The surface that the binder covers on its target, a GIY-YIG domain-containing protein from the Patescibacteria group, is largely greasy, with charge around its rim. One helix supplies most of the oily side chains, and neighbouring strands and loops add backbone edges and several charged residues. Everything below, structures and outcomes alike, was computed; no binding was measured in a laboratory.

Target sequence: MYFVYFLQSLKNNKVYIGSTEKLPEIRLKEHNEGTNKFTRNNRPLKLVYFEKYFCKQDSTAREKFYKSGFGKMIKKIIIQTINNNAQFQPKADRPMAEVRVLH

Starting binder sequence: QEDELSLNITLKRSDEDDPDEEIEYRVEVSARRLPDGRFVYEGKLSDENGKEIHSKEMIFDPELDDDEDQTRKLRLIRLATDLVFQLQ

Predicted structure:
Amino acid sequence: MYFVYFLQSLKNNKVYIGSTEKLPEIRLKEHNEGTNKFTRNNRPLKLVYFEKYFCKQDSTAREKFYKSGFGKMIKKIIIQTINNNAQFQPKADRPMAEVRVLH
Amino acid sequence: QEDELSLNITLKRSDEDDPDEEIEYRVEVSARRLPDGRFVYEGKLSDENGKEIHSKEMIFDPELDDDEDQTRKLRLIRLATDLVFQLQ
């Protein structure tokens, strides 16, 4: 079982994307212990989102996607939906998204 | 009860080969309730001319579907993500 996960810094709200074979909560604990140079200075972090994959190649490819131009936009939409469900339109100086919900 | 929920996303970026050109994609995803209570999720990715590039359908049994609107929105976003992922 392989995971792609998003960590968000409680200090500065920066988002870290990673992949792991461990449970995401165990991996979160490792990040908060300061063993990762990319998140060490952004501690404490919280786990905000994860996805499960059966093969490593799929999880690795998805991690790369979320770090790409369109993937970063989708990441923003995911985090906005989890945090406050306000608008699904990211701010436009990059890929733009318009979200329309019919009630 | 809401029987239909939709999400439309327009993605734009500059063309690497021609910086004056803009590449545009549209992702249209929706969920509708079937008479038996299941949801059908349908999605389409298209270019700026409306030409379909990818499409996907899935069915979800909401026996454990909570009343929070956010969970259905996350499912729609996941479907949209899967379609955009196939571009790369």

On the target, the helical part of the site included Arg62, Phe65, Phe70, Met73, Ile74, Ile77, Ile78 and Thr81. Beside it lay strand residues Tyr49, Glu51, Lys52 and Tyr53, and a second stretch from Met96 to Arg100. The 88-residue binder met this surface with its first strand and its long helix. From the strand, Ile9, Leu11 and Arg13 lay against the target's Ile77, Phe70 and Met73. From the helix, Leu74, Ile77, Val84, Phe85 and Leu87 covered oily ground, while Asp82 formed a salt bridge with the target's Arg62. This starting design was the first template, and each round was compared with the template of the moment.

The first round combined three changes: Lys12 to Asp on the first strand, and Gln70 to Ala and Asp82 to Pro on the helix. Predicted affinity decreased sharply, so the template stayed. Before, the binder's Gln70 hydrogen-bonded to the backbone of the target's Thr81, and Asp82 paired with Arg62. The variant had no reliably modelled interface. Losing the negative charge opposite Arg62 may have contributed, but three changes at once leave the blame shared.

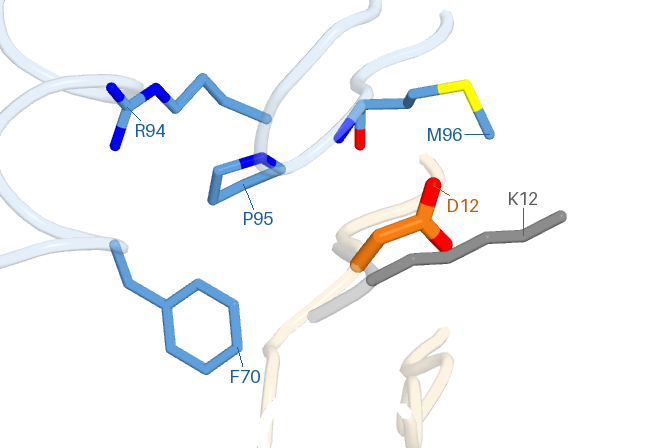
Lys12 to Asp near the target's Phe70, Arg94, Pro95 and Met96, with the variant laid onto the earlier pose; the old side chain is gray, the new one orange and the target's residues blue. Each close-up shows one of several predicted models, with close polar atoms joined by dashes; some don't hold up in repeat predictions, and the text doesn't count them.

The next round paired Arg13 to Ile on the strand with Ile77 to Trp on the helix. It badly underperformed the template in silico, and neither change was kept. The binder's Arg13 had lain along the target's Phe70, and its Ile77 had nestled among the target's Ile77, Ile78, Thr81 and Phe88. No dependable placement emerged for the variant. Tryptophan is much bulkier than isoleucine and may not have fitted that spot, though the change at Arg13 could equally have mattered.

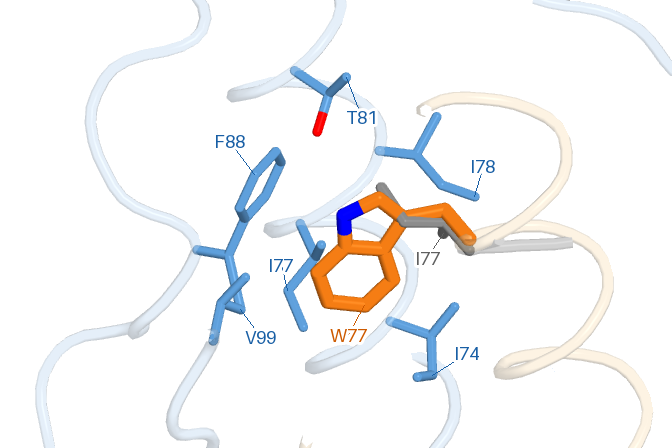
Ile77 to Trp beside the target's Ile74, Ile77, Ile78, Thr81, Phe88 and Val99, with the variant laid onto the earlier pose.

Two charged helix residues were then replaced together, Arg78 to Thr and Asp82 to Ala. The result was a far poorer predicted binder, and the template was unchanged. Arg78 had rested against the target's Glu51, though it also sat near the like-charged Arg62; Asp82 had held its salt bridge with Arg62. The variant's interface could not be modelled with confidence. Both replacements are uncharged, so the likely cost was lost charge pairing, with the two contributions inseparable.

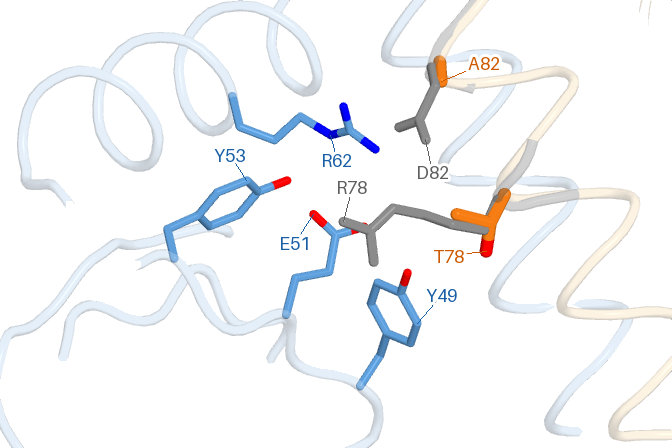
Arg78 to Thr and Asp82 to Ala near the target's Tyr49, Glu51, Tyr53 and Arg62, with the variant laid onto the earlier pose.

A single change followed at the same helix position, Asp82 to Gly. Predicted affinity again fell steeply, and the aspartate stayed in the template. This time the complex could be modelled: Gly82 only grazed the target's Arg62, and the salt bridge was gone. Val84 gained contact with the target's Ile74, which did not make up for it. With nothing else altered, this round ties the loss to position 82, probably because glycine has no negative charge to offer the arginine.

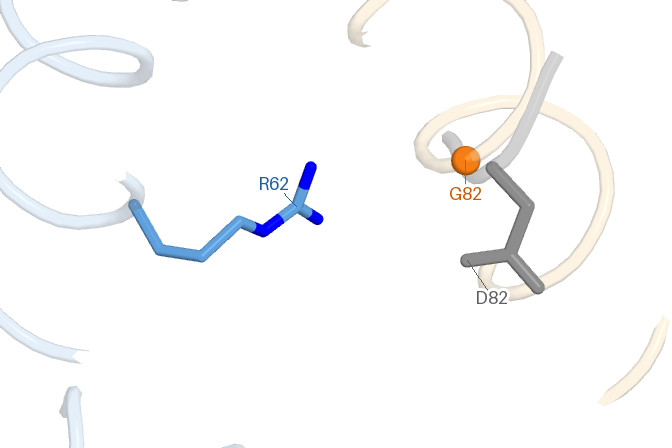
Asp82 to Gly at the target's Arg62, with the old binder laid onto the new pose.

The following round made three changes: Leu5 to Met and Ser6 to Ala at the start of the first strand, and Gln70 to Arg on the helix. The variant was a poorer predicted binder, and the template held. Leu5 had no steady contact before or after. Ser6 lost a slight touch on the target's Arg100 and Leu102, and Arg70 lost the former glutamine's hold on Thr81. The whole pose shifted as well, so the contacts do not single out a cause.

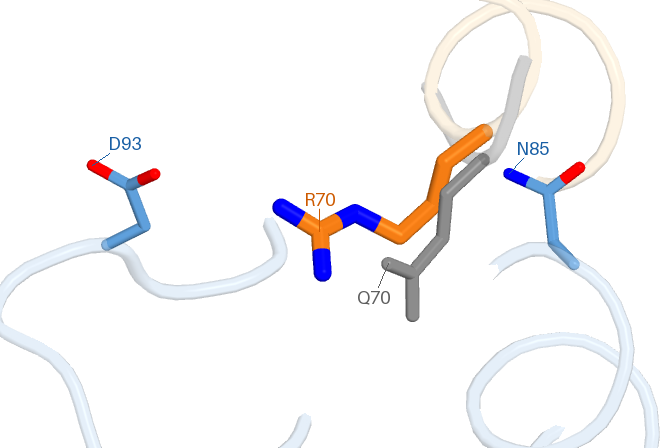
Gln70 to Arg with the target's Asn85 and Asp93, the old binder laid onto the new pose.

Another trio came next: Ser6 to Lys on the strand, with Leu74 to Tyr and Phe85 to Val on the helix. It greatly underperformed the template in silico, and nothing was carried forward. Leu74 had covered the target's Ile82, and Phe85 had spanned Ala61, Arg62 and Phe65. The new complex lacked a trustworthy arrangement. Tyrosine is larger and more polar than leucine, which may have suited the oily spot less well, but the round cannot separate the three.

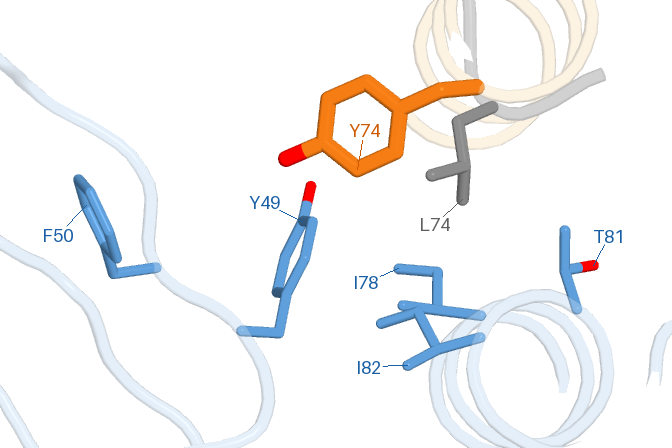
Leu74 to Tyr among the target's Tyr49, Phe50, Ile78, Thr81 and Ile82, with the variant laid onto the earlier pose.

Then came one change near the end of the helix, Phe85 to Gln. Predicted affinity increased, and Gln85 entered the template. The phenylalanine had pressed against the target's Ala61, Arg62 and Phe65. Glutamine gave up Ala61 but kept the other two and added a hydrogen bond to Arg62; the binder's Thr81 also came to rest on Arg62. A polar side chain probably suits this spot because it can bond with the arginine while still lying against Phe65.

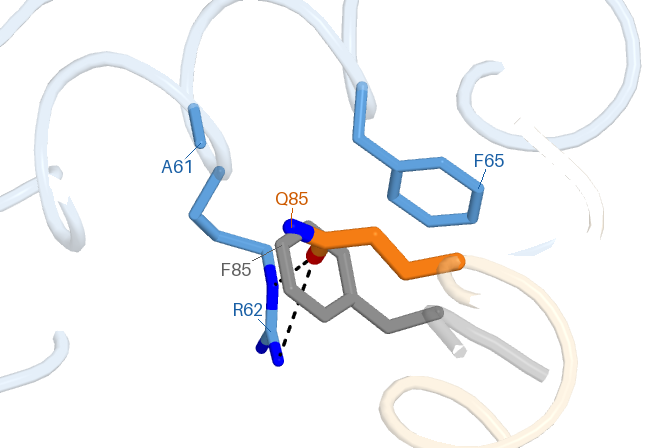
Phe85 to Gln near the target's Ala61, Arg62 and Phe65.

Attention moved to the first strand with Leu7 to Phe. The variant was a poorer predicted binder than the new template, so Leu7 remained. The leucine had sat against the target's Phe88; the phenylalanine lost that contact and made only faint ones with Met96 and Ala97. The larger aromatic ring may simply not have fitted where leucine did.

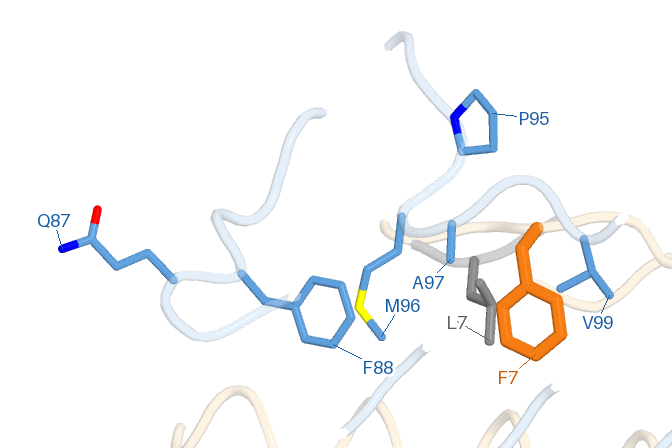
Leu7 to Phe around the target's Gln87, Phe88, Pro95, Met96, Ala97 and Val99.

Three changes arrived together in the next round: Glu22 to Leu on the second strand, and Gln70 to Leu and Thr81 to Gly on the helix. This version outperformed the template in silico, and all three were carried forward. Leu22 touched nothing on the target, just like Glu22. Leu70 now lay against the target's Thr81. Gly81 gave up the binder threonine's contacts with Arg62, Phe65, Tyr66 and Ile74, but its backbone hydrogen-bonded to Arg62. Nearby, Leu74 reached the target's Tyr49 and Ile82, and Arg78 bonded to the backbone of Lys52, while Gln88 let go of Phe65. The smaller glycine may have allowed a closer approach, but the gain belongs to the set.

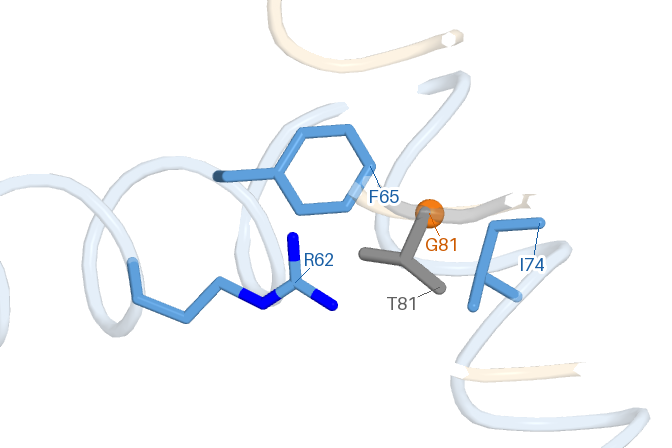
Thr81 to Gly near the target's Arg62, Phe65 and Ile74, with the old binder laid onto the new pose.

Two neighbours on the first strand changed next, Lys12 to Arg and Arg13 to Pro. Predicted affinity decreased, and both original residues stayed. Lys12 had only brushed the target's Phe70, whereas Arg13 had lain against it. Neither replacement made steady contact, and the pose moved. Proline's short side chain offers less reach than arginine's, a plausible part of the loss, though the pair was not tested separately.

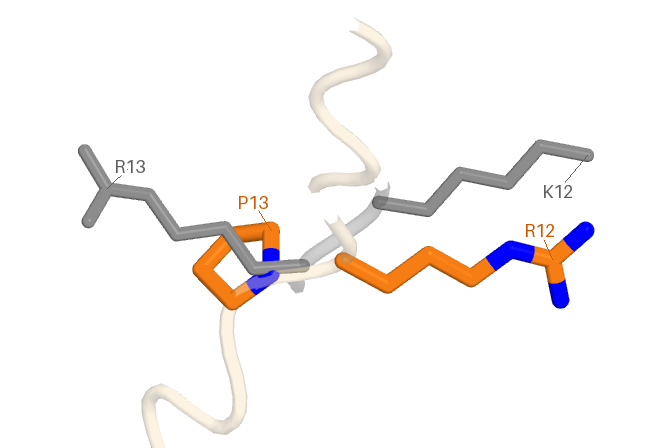
Lys12 to Arg and Arg13 to Pro, with the old binder laid onto the new pose and no target residue close enough to be drawn.

The next pair was Asn8 to Met on the first strand and Tyr25 to His on the second. Predicted affinity was essentially unchanged, so the template was kept. Met8 sat against the target's Arg100 and joined it backbone to backbone, where Asn8 had made only light contact. His25, however, lost Tyr25's hold on Phe70. Elsewhere, Ile9 exchanged the target's Ile77 for Met73, Gln88 gained Phe65, and Leu87 lost Phe70. Gains and losses may have roughly cancelled.

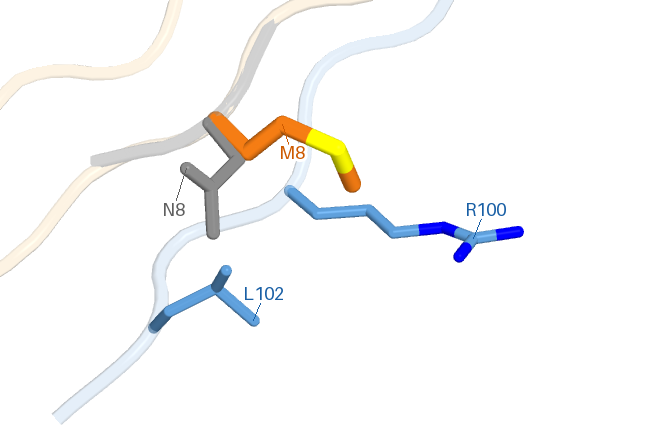
Asn8 to Met near the target's Arg100 and Leu102, with the old binder laid onto the new pose.

The helix then took three changes: Lys73 to Arg, Gln85 to Tyr and Leu87 to Pro. The outcome was a far poorer predicted binder, and none was adopted. Tyr85 still met the target's Phe65 but lost the hydrogen bond to Arg62, and Pro87 lost Leu87's contact with Phe70. Arg73 barely reached the target's Thr81. Arg78 gained a salt bridge with Glu51 and a bond to Tyr53, yet lost its bonds to Lys52 and Arg62. Proline is poorly tolerated within helices, which may have contributed to the shifted pose, but the three effects remain entangled.

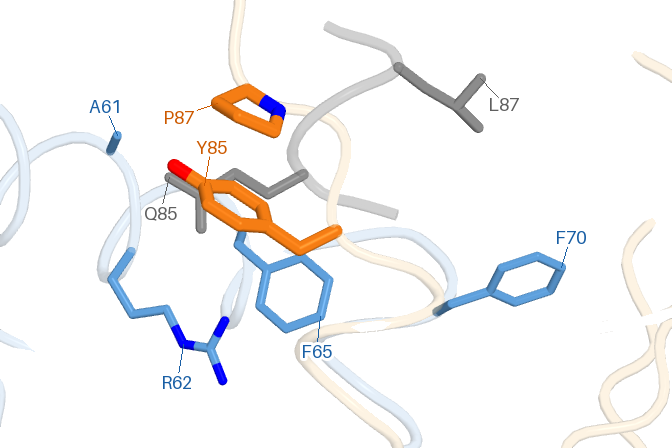
Gln85 to Tyr and Leu87 to Pro by the target's Ala61, Arg62, Phe65 and Phe70.

Three consecutive helix residues changed in the following round: Ala80 to Ile, Gly81 to Ala and Asp82 to Asn. The combination underperformed the template in silico and was set aside. Ile80 and Ala81 both gained contact with the target's Ile74, but Gly81's backbone bond to Arg62 disappeared. Asn82 still hydrogen-bonded to Arg62, without the salt bridge. Asparagine is neutral, so weaker pairing with the arginine is a reasonable suspicion, with the other two changes and a shifted pose also in play.

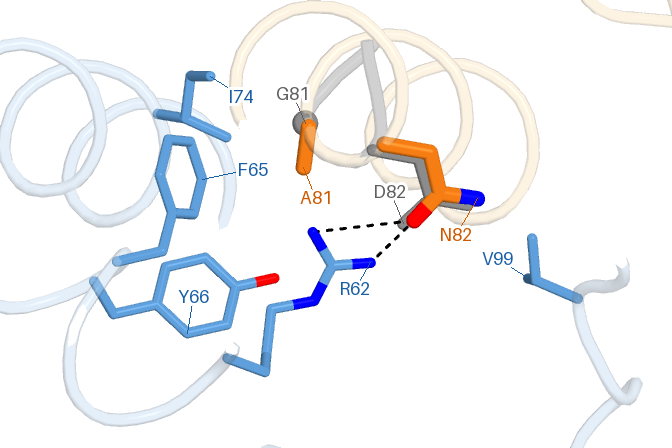
Gly81 to Ala and Asp82 to Asn around the target's Arg62, Phe65, Tyr66, Ile74 and Val99, with the old binder laid onto the new pose.

Lys12 to Arg returned, now with Val84 to Ala on the helix. Predicted affinity increased, and both changes joined the template. Arg12 lightly touched the target's Phe70, Arg94, Pro95 and Met96. Ala84 kept Val84's contact with Phe65 but released Phe70; Gln88 gained Phe65, while Tyr25 lost Phe70. The smaller alanine may have let the helix end settle against Phe65, but the contacts do not show which change brought the benefit.

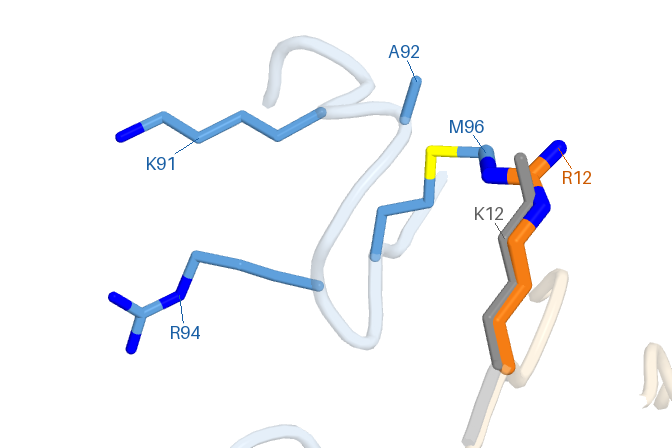
Lys12 to Arg near the target's Lys91, Ala92, Arg94 and Met96, with the old binder laid onto the new pose.

A lone change at the end of the first strand followed, Ser14 to Asn. The variant was neither a better nor a poorer predicted binder, and serine stayed. Neither residue had a steady contact with the target. Glu2, far away in the sequence, picked up the target's His103, without a visible effect on the ranking. Both side chains are small and polar, consistent with an even result.

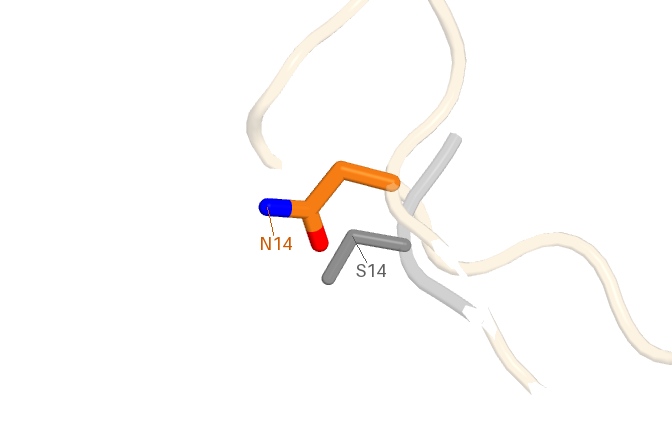
Ser14 to Asn, with no target residue close enough to be drawn.

Near the helix end, Leu87 to Val was tried alone. Predicted affinity held level, and the template kept leucine. Both side chains lay against the target's Phe70; the pose shifted a little differently with valine, and Tyr25 regained Phe70. Valine is smaller but just as oily, which probably explains why it served about as well.

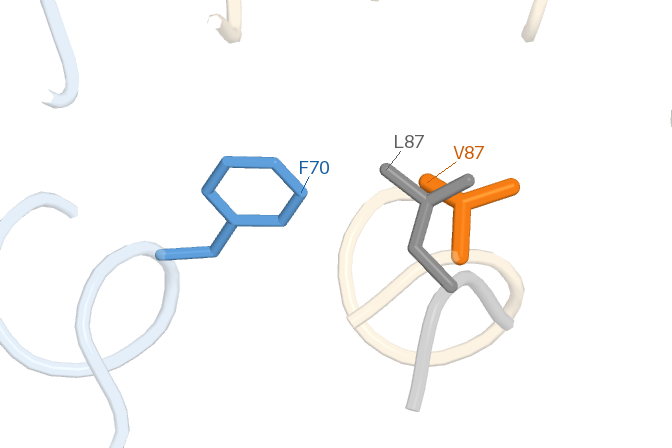
Leu87 to Val at the target's Phe70.

The first strand was altered twice in the next round, Asn8 to Leu and Arg13 to Pro. This was a far poorer predicted binder, and neither change was retained. In the template, Asn8 was joined backbone to backbone with the target's Glu98, and Arg13 lay against Phe70. Both links vanished. Proline lacks arginine's long side chain, which could account for the lost Phe70 contact, but the share due to Leu8 is unknown.

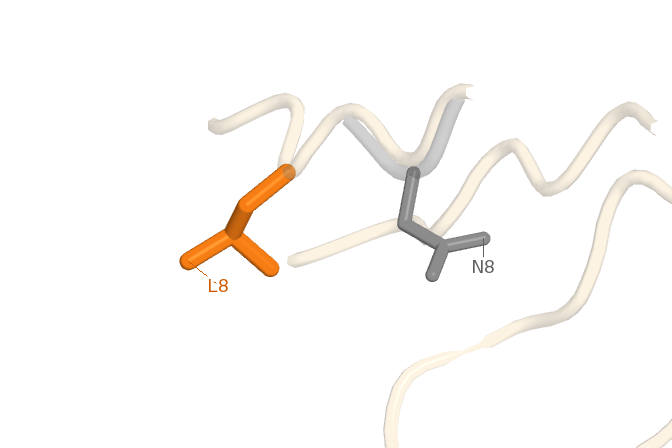
Asn8 to Leu, with the old binder laid onto the new pose and no target residue close enough to be drawn.

Ser6 to Ala on the first strand was then joined by Tyr25 to Val on the second. Predicted affinity decreased, and the template stood. Ser6 had bonded to the backbone of the target's Arg100 through both its own backbone and its side chain; Ala6 kept neither link. Val25 gained contact with Phe70, where Tyr25 had made none. Alanine has no hydroxyl to form the side-chain bond, a likely part of the loss.

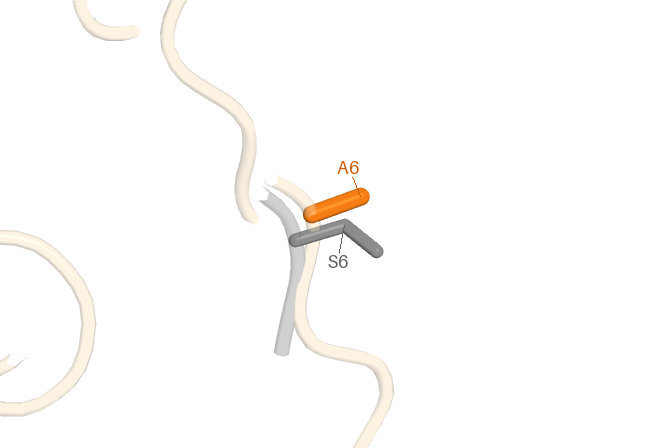
Ser6 to Ala, with the old binder laid onto the new pose and no target residue close enough to be drawn.

Another round combined Ser14 to Asn with Ile23 to Ser on the second strand. It matched the template in silico, and no change was carried forward. None of the residues involved, old or new, made steady contact with the target. The pose shifted, but the contacts offer no further explanation.

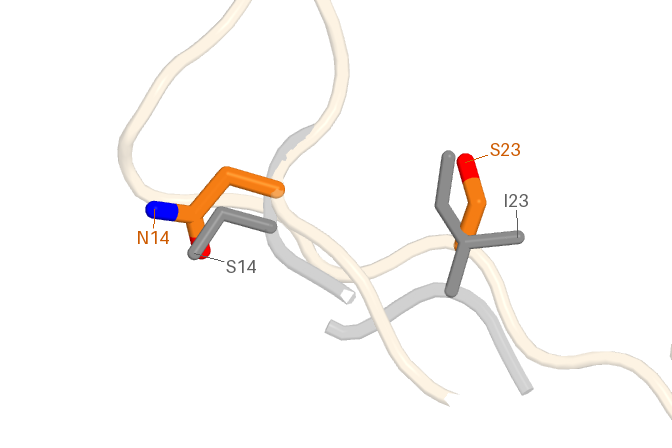
Ser14 to Asn and Ile23 to Ser, with no target residue close enough to be drawn.

That left the template with Arg12 and Ala84 as the best design overall. It also carried Leu22, Leu70, Gly81 and Gln85, and was a far better predicted binder than the starting design.

Final binder sequence: QEDELSLNITLRRSDEDDPDELIEYRVEVSARRLPDGRFVYEGKLSDENGKEIHSKEMIFDPELDDDEDLTRKLRLIRLAGDLAQQLQ

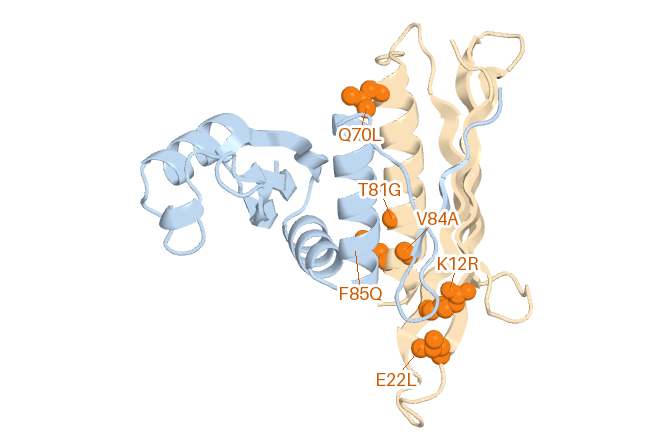
The whole final complex, with the target in pale blue, the binder in pale orange, and the side chains that differ from the start as orange spheres.

What the predictions favor for this target is an oily core flanked by well-placed polar groups. Arg62 of the target is the clearest demand. Binder position 82 should carry a negative charge: glycine alone was much poorer, and proline, alanine and asparagine each appeared in losing combinations. Position 85 favors glutamine, which beat phenylalanine in a direct comparison; valine and tyrosine there came only in losing sets. Glycine at 81 belonged to a winning trio, so its own worth is unproven.

For the greasy helix of the target, the predictions favor medium-sized oily side chains at binder positions 9, 11, 74 and 77. Tyrosine at 74 and tryptophan at 77 both appeared in failing combinations, a caution against bulk rather than proof. Position 87 accepts leucine or valine against Phe70, and proline there is best avoided. Leucine at 70 and alanine at 84 came in with improvements, but neither was isolated.

Along the first strand, backbone pairing with the target's Met96, Glu98 and Arg100 holds the edge together. Ser6 adds a side-chain bond, and both rounds that replaced it with alanine lost ground, always alongside other changes. Leucine is favored over phenylalanine at 7. Arginine is the safer choice at 13, since isoleucine and proline there appeared only in losing rounds. Arg78 also deserves caution: it contacts Glu51, and its one replacement came with the loss of Asp82. Position 14, by contrast, tolerated asparagine, and changes at places that do not touch the target are less likely to matter.